Target: archaeal V-type proton ATPase subunit E

Target sequence: MSGASLEVKRAMLNARKELLDEVNEKAKEAVSQLPADKNLKVLKSVIEKNQANNSRISSNKKDEPVVRKLTKLTYSGEINCIGGVIIENENRTEYLDLRYETILKKVSERSLKQVSDILFG

Starting binder: DEIFKFFKKIFLKIVKFLSKLFKFIEKQLEKFEKKIRKKAKKKKKKGKDDEDLYELYLKEAPKFDDVLGEEAAKILGFSGRKFFLSILRR

Modelled complex:
Amino acid sequence: MSGASLEVKRAMLNARKELLDEVNEKAKEAVSQLPADKNLKVLKSVIEKNQANNSRISSNKKDEPVVRKLTKLTYSGEINCIGGVIIENENRTEYLDLRYETILKKVSERSLKQVSDILFG
Amino acid sequence: DEIFKFFKKIFLKIVKFLSKLFKFIEKQLEKFEKKIRKKAKKKKKKGKDDEDLYELYLKEAPKFDDVLGEEAAKILGFSGRKFFLSILRR
């Protein structure tokens, strides 16, 4: 195999890495830009499933009014995130990271083989 | 879980969209390799191969990066152009 053919193969491998990074970046953008009605439905579902036996909730600044309306948990402050919430119990011995970027990371990790097959298969 | 499935649907839509871009990249890299290989065949008749071929790669790669960057910009916008500017030179 010639040196130029080896460099083309390297370029293909680099393109694969960059595409995987781009998938993750575009996904973060998409969930951060959800229409207000979709964002509300997601927050409502997340909060309803996880608020029992907990005391505190945090979100980004944009979602604070919506979060306060959706739950009677104490709003403990804003956090830097693209969306979603963090929910804590009263003495902070348990904490639930329900931020959109955290959920999306789990989606990415559980879908890696499927994604590689679709992109590069 | 409905939220996981919803985020997965968004995620896979992006994956399918970008798979089209990857197919384009593959096709262009195959064309680039064929062009280099064709010119290498002419140089081999004149008696030189791998060093000349690598120098030809270095000369032609920025032109192909420009073509890839222009098409990526159409598909991905400005970030797509940044994506391609270093593919062949990394």

Every structure here was predicted, and every effect on binding was a computed judgement of the modelled interface, not a measurement.

## Step 1: F4T, I10V

For the F4T and I10V variant, predicted binding stayed about the same, so the starting design remained the current lead. Binder F4, in helix 1, had rested against target K106, V107 and R110, whereas threonine only grazed V107. Binder position 10 made only light contact with either side chain. The aromatic ring at position 4 seemed dispensable here.

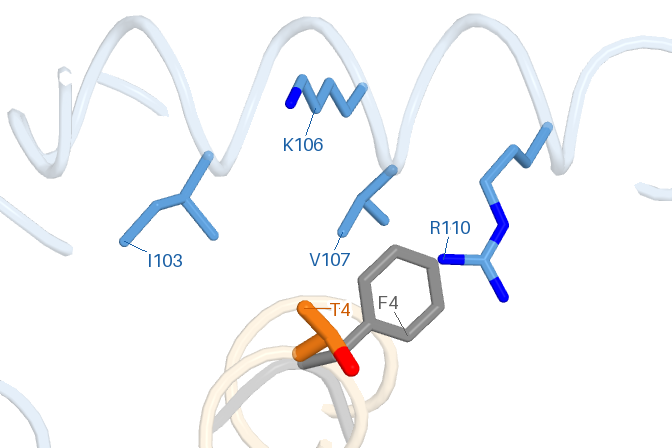
F4T beside target I103, K106, V107 and R110, with the old side chain in gray, the new one in orange and target residues in blue. Each close-up shows one of several predicted models, with close polar atoms joined by dashes; a bond that most other predictions lack is treated as absent in the text.

## Step 2: F4L

Modelling suggested that, upon F4L, the binder roughly retained its affinity, and the mutation was not kept. Leucine only brushed target I103, V107 and R110, while binder I3 picked up target I103. Looser contact at binder position 4 again appeared to cost little.

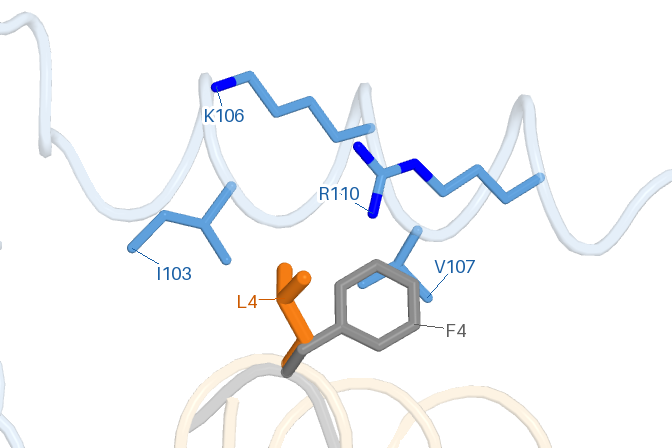
F4L beside target I103, K106, V107 and R110.

## Step 3: F22K, F83Y, I87L, R90E

With F22K, F83Y, I87L and R90E swapped in, the design ended up a weaker predicted binder and was dropped. Binder K22 kept target L19 and F120 and hydrogen-bonded to the L119 backbone, but lost M12 and R16. The binder's C-terminal region changed partners: position 83 moved from target E18 and L19 to V8, A11 and M12, and positions 87 and 90 also shifted toward the target's N-terminus. Either that shift or a charge among hydrophobic neighbours may have hurt.

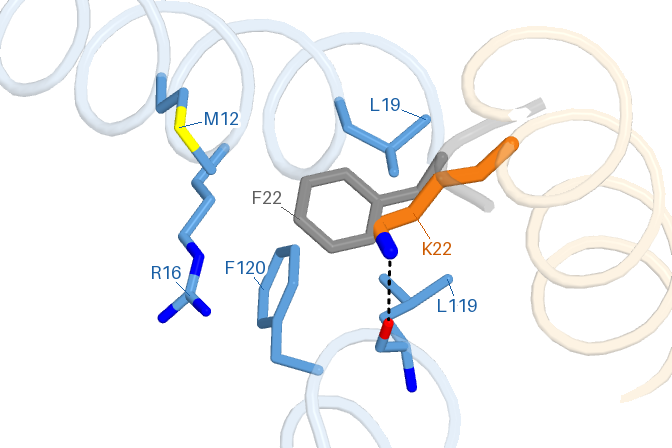
F22K with target M12, R16, L19, L119 and F120.

## Step 4: F11V, E33D

For the F11V and E33D variant, computed binding was essentially unchanged, and the current lead stood. Binder F11 had lain against target V23, V107, S108 and V115, a patch that valine only skimmed. Binder D33 preserved glutamate's hydrogen bond to target S5 and its contact with V8. The contacts did not explain why losing the ring was tolerated.

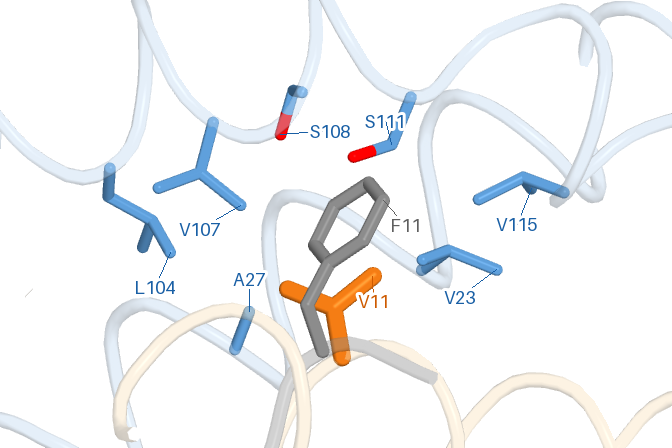
F11V among target V23, A27, L104, V107 and V115.

## Step 5: F6W, L12N, I14K, L21K

Modelling suggested that, upon F6W, L12N, I14K and L21K, the binder lost much of its affinity, so none was kept. In the current lead, binder F6 met target L34 and V42, binder L12 met target Q114, and binder I14 met target V23, K26 and A27. The variant could not be placed reliably, leaving its contacts unknown. Making three hydrophobic positions polar or charged plausibly spoiled the binding face of helix 1, though the bulkier W6 may have contributed.

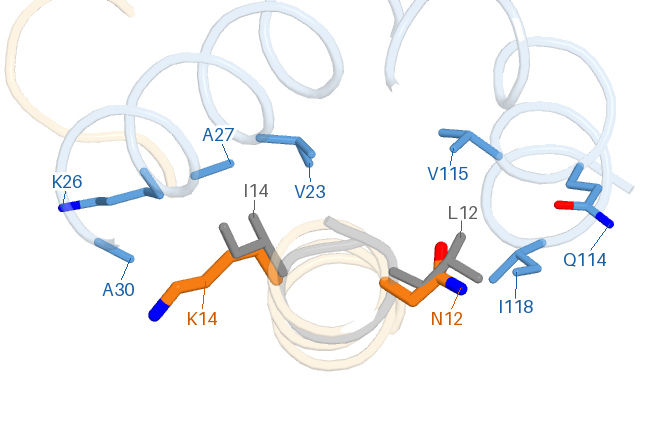
I14K and L12N with target V23, K26, A27 and Q114.

## Step 6: I10Q, I14P, V15A, R81A

Swapping in I10Q, I14P, V15A and R81A gave a stronger predicted binder, which became the current lead. Binder Q10 settled against target A27 and V31, where isoleucine had made only glancing contacts. Binder P14 and A15 had fewer partners than their predecessors but both kept target V23; position 81 stayed off the interface.

Nearby, binder F7 gained target V107, and binder F11 gained target N24 and L104. Smaller side chains may have let these rings seat better, despite proline's tendency to distort helices, but no single mutation could be credited.

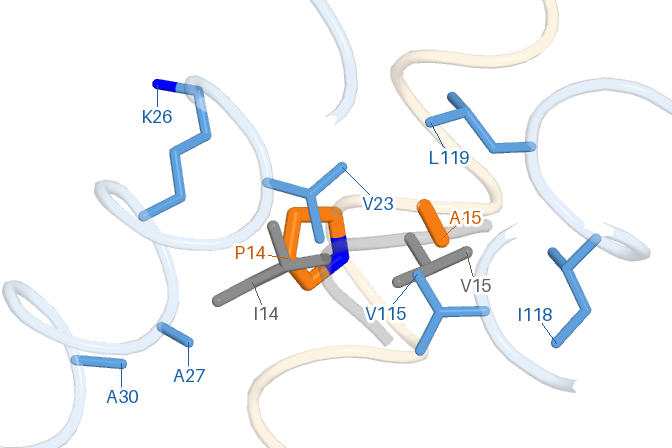
V15A and I14P with target V23, K26, A27, V115, I118 and L119.

## Step 7: F83D

For the F83D variant, predicted binding held about level, and the mutation was not adopted. Binder F83, in helix 3, had touched target E18 and L19, while aspartate found no lasting partner. Binder I87 traded target A15 for E18, perhaps covering part of the loss.

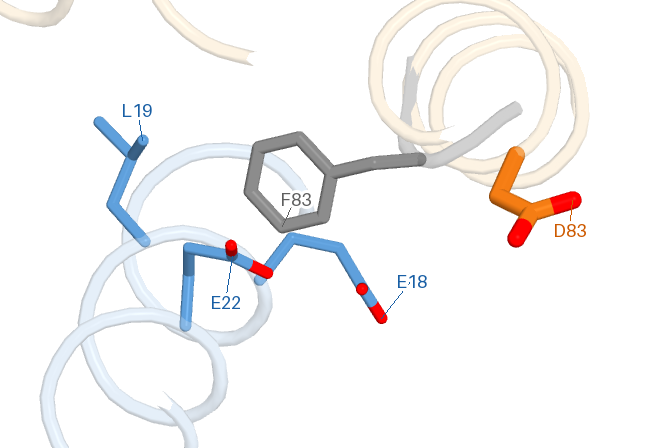
F83D near target E18, L19 and E22.

## Step 8: K8H, F84Y

Upon K8H and F84Y, the binder kept about the same modelled affinity, leaving the current lead in place. Binder H8 retained lysine's hydrogen bond to target Q114 and added one to S111. In helix 3, binder Y84 lost phenylalanine's contact with target L19. A polar gain may have offset a hydrophobic loss, or neither mattered much.

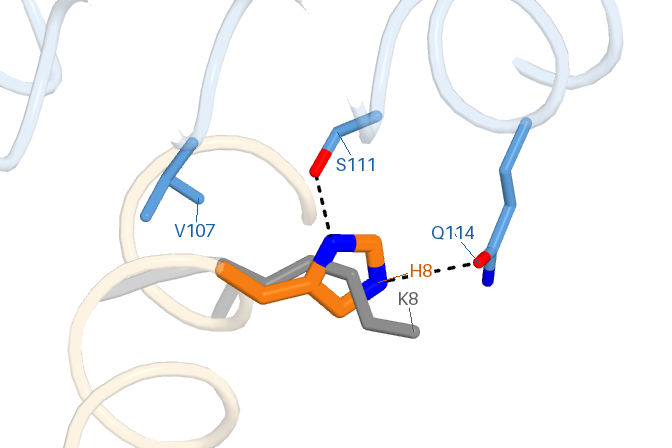
K8H beside target V107, S111 and Q114.

## Step 9: A15W

With A15W swapped in, the design ended up a far weaker predicted binder and was discarded. Binder A15 had sat against target V23 and I118, and the tryptophan variant yielded no trustworthy bound structure. The large indole probably did not fit where a methyl group had, even though the neighbours were hydrophobic.

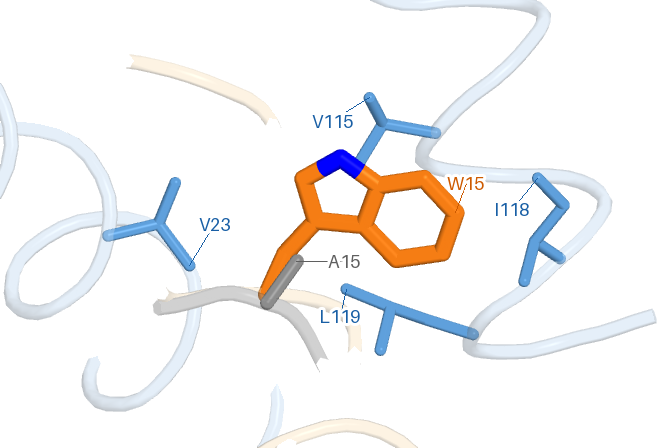
A15W with target V23, V115, I118 and L119.

## Step 10: A15L, L18V

For the A15L and L18V variant, predicted binding deteriorated sharply, and neither was kept. Binder L15 reached target L119 as well as V23 and I118, and binder V18 exchanged target E22 for L19 and L119. However, binder L12, K16 and S19 lost their respective contacts with target Q114, I118 and L119. Bulk at position 15 may have pushed the helices apart, consistent with step 9, although L18V could have shared the blame.

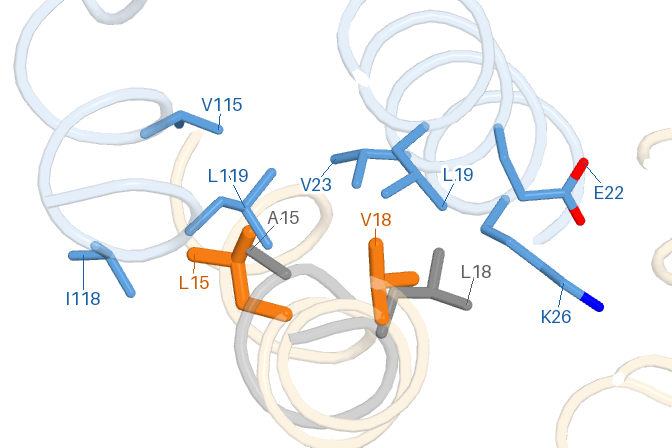
A15L and L18V with target L19, E22, V23, I118 and L119.

## Step 11: F22W

Modelling suggested that, upon F22W, the binder gained affinity, and this variant became the current lead. Tryptophan kept target R16, L19 and F120 but gave up M12. In helix 3, binder F83 gained target N14 and binder F84 gained target A15. An indole can suit a site that mixes arginine with hydrophobic residues, but the local contacts did not clearly explain the gain.

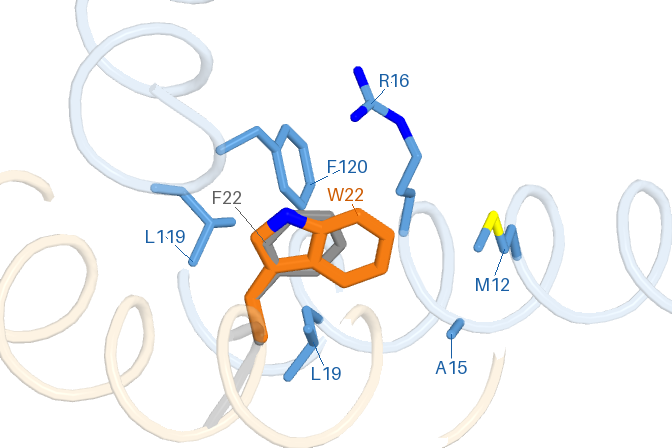
F22W among target M12, R16, L19 and F120.

## Step 12: F4N, F83R

Swapping in F4N and F83R produced a weaker predicted binder, which was set aside. Binder N4 only grazed target V107 and R110, where the ring had rested. Binder R83 replaced packing against target N14 and E18 with salt bridges to E18 and E22. Exposed salt bridges often repay little of their desolvation cost, but both positions had tolerated polar residues earlier, so the cause remained unclear.

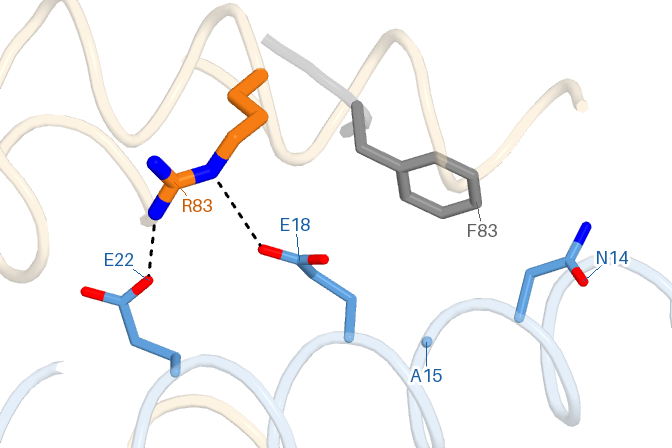
F83R near target N14, A15, E18 and E22.

## Step 13: I3L, F7V, K23R, Y57H

For the I3L, F7V, K23R and Y57H variant, computed binding declined, and the current lead stood. Binder F7 had nestled among target V31, V42, Y100, I103, L104 and V107; valine reached only V107. Binder L3 moved from target S45 and V46 to V42, binder H57 lost target A4, and binder R23 kept the hydrogen bond to the target G121 backbone. Emptying the hydrophobic pocket was the likeliest cause, though F7V was not tested alone.

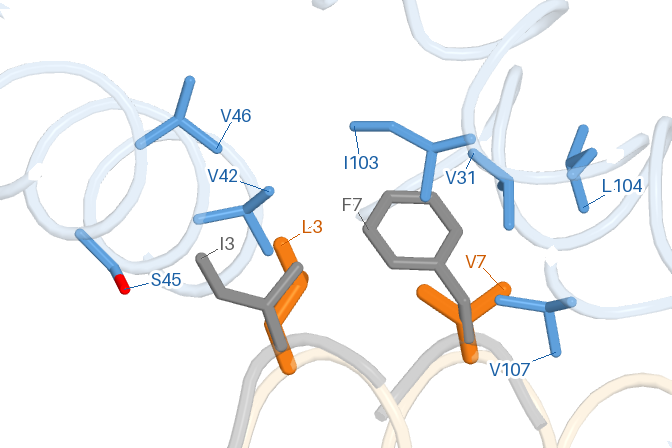
F7V and I3L with target V31, V42, S45, V46, I103, L104 and V107.

## Step 14: W22L, L88D

Modelling indicated that the binder lost affinity upon W22L and L88D, so both were dropped. Binder L22 kept target R16, L19 and F120 and added A15 and L119. In the binder's C-terminal loop, D88 lost leucine's faint contact with target R10 and A11. These contacts offered no clear reason for the decline.

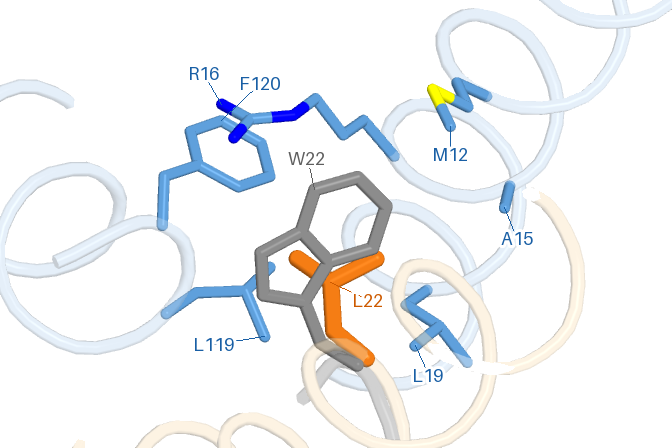
W22L among target A15, R16, L19, L119 and F120.

## Step 15: L12Y, E33T, R37S, R90Q

With L12Y, E33T, R37S and R90Q swapped in, the binder came out weaker in the prediction and was not kept. Binder Y12 held target I118 but lost Q114. Binder T33 lost the hydrogen bond to target S5, binder S37 made no stable contact, and the backbone of binder residue 90 no longer bonded to target R10. A looser hold on the target's N-terminal region may have been responsible.

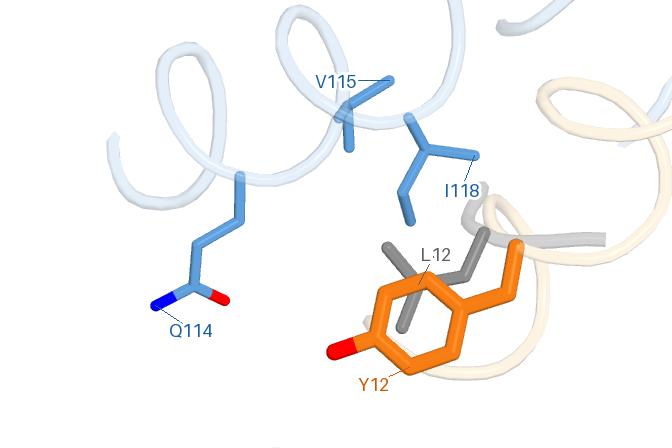
L12Y beside target Q114, V115 and I118.

## Step 16: F4L, L76H

For the F4L and L76H variant, predicted binding worsened, and the current lead was retained. Binder L4 again only brushed the target. In helix 2, binder H76 kept leucine's contact with target E22 and added a hydrogen bond, but binder L53 and Y57 both lost target A4. The neutral result of F4L in step 2 pointed toward L76H, although that test had used an earlier design.

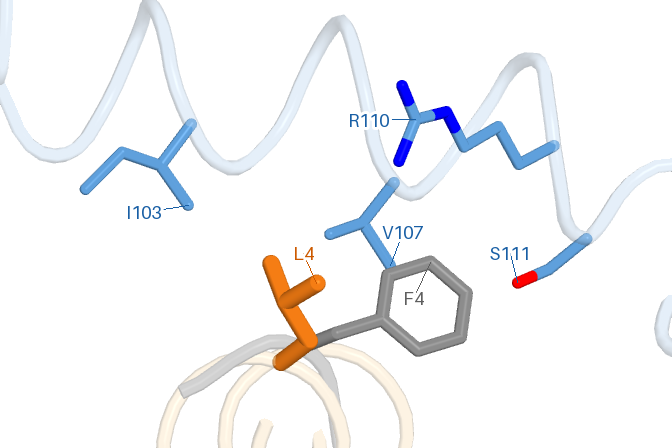
F4L near target I103, V107, R110 and S111.

## Step 17: L29Q, F84Y

Modelling suggested a large loss of affinity upon L29Q and F84Y, and the variant was discarded. Binder Q29 kept target M12 but lost A11, and binder Y84 lost target A15, E18 and L19. Binder F32 and E33 also let go of target V8, and the latter's hydrogen bond to target S5 disappeared. A polar amide probably suited this hydrophobic stretch poorly. F84Y had been tolerated in step 8, but F84 had since gained partners, so it too may have mattered.

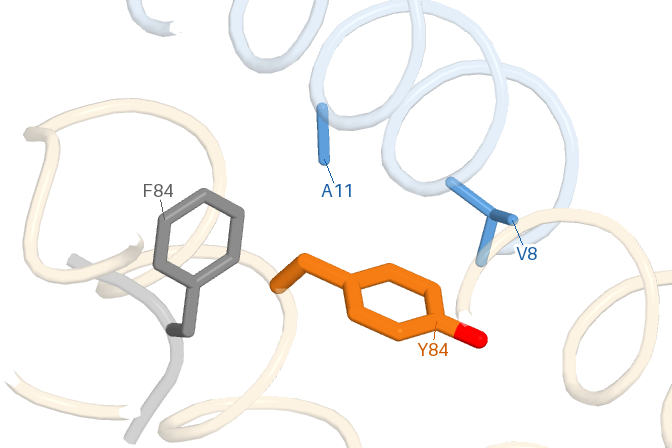
F84Y with target V8 and A11, the old binder laid onto the new pose.

## Step 18: W22A

Swapping in W22A left a design predicted to bind much like the current lead, which kept W22. Alanine touched only target F120, losing R16 and L19, while binder E26 regained target M12. Despite step 11, a large ring was apparently not essential here, and the contacts did not reconcile the two results.

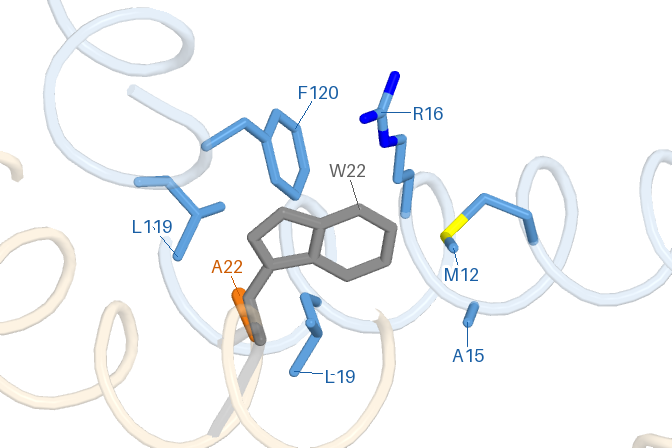
W22A among target M12, R16, L19 and F120.

## Step 19: I3D, D66K

For the I3D and D66K variant, predicted binding improved, and it became the current lead. Binder I3 had leaned on target S45 and V46; aspartate instead formed a hydrogen bond to S45 and a salt bridge with K49. Binder position 66, in helix 2, had no lasting target contact before or after. Pairing a carboxylate with a hydroxyl and a lysine was the likelier source of the gain, though an indirect effect of D66K was not excluded.

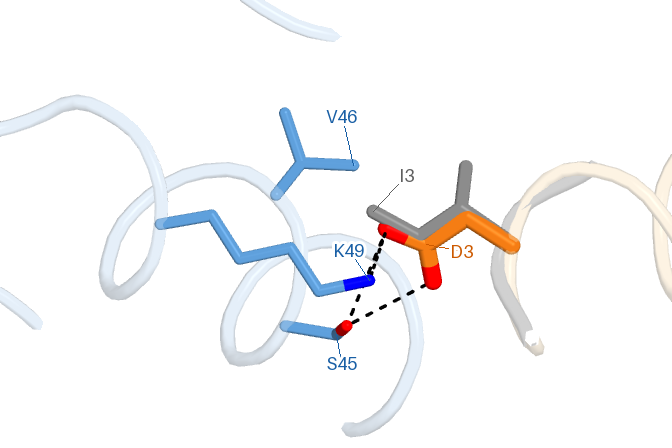
I3D beside target S45, V46 and K49.

## The resulting design

The best design came from step 19 and carried I3D, I10Q, I14P, V15A, F22W, D66K and R81A. Its interface was modelled with confidence, and its predicted binding was far better than that of the starting design.

Final binder: DEDFKFFKKQFLKPAKFLSKLWKFIEKQLEKFEKKIRKKAKKKKKKGKDDEDLYELYLKEAPKFDKVLGEEAAKILGFSGAKFFLSILRR

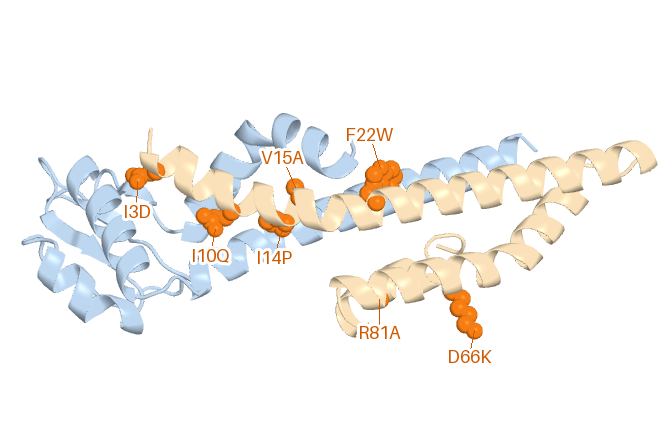
The whole final complex, with the target in pale blue, the binder in pale orange and side chains that differ from the start as orange spheres.

## What the predictions favored

The predictions favored a mostly hydrophobic face on binder helix 1. Binder F7 filled the pocket around target V31, V42 and L104, and binder L29 covered target A11 and M12, with support from binder L76 and F84 on the other helices. Facing target V23 and I118, a small residue was favored at binder position 15, where alanine arrived together with Q10 and P14. At binder position 22, tryptophan beat phenylalanine, although alanine did about as well as tryptophan.

Polar partners suited the ends of this face: binder D3 for target S45 and K49, and an acidic residue at binder position 33 for target S5. Binder positions 4, 8, 11 and 83 tolerated some substitutions.

The clearest thing to avoid was bulk at binder position 15. Evidence from combined mutations also argued against shrinking binder F7, making L29 or L76 polar, or replacing several hydrophobic residues in the middle of helix 1 with polar or charged ones.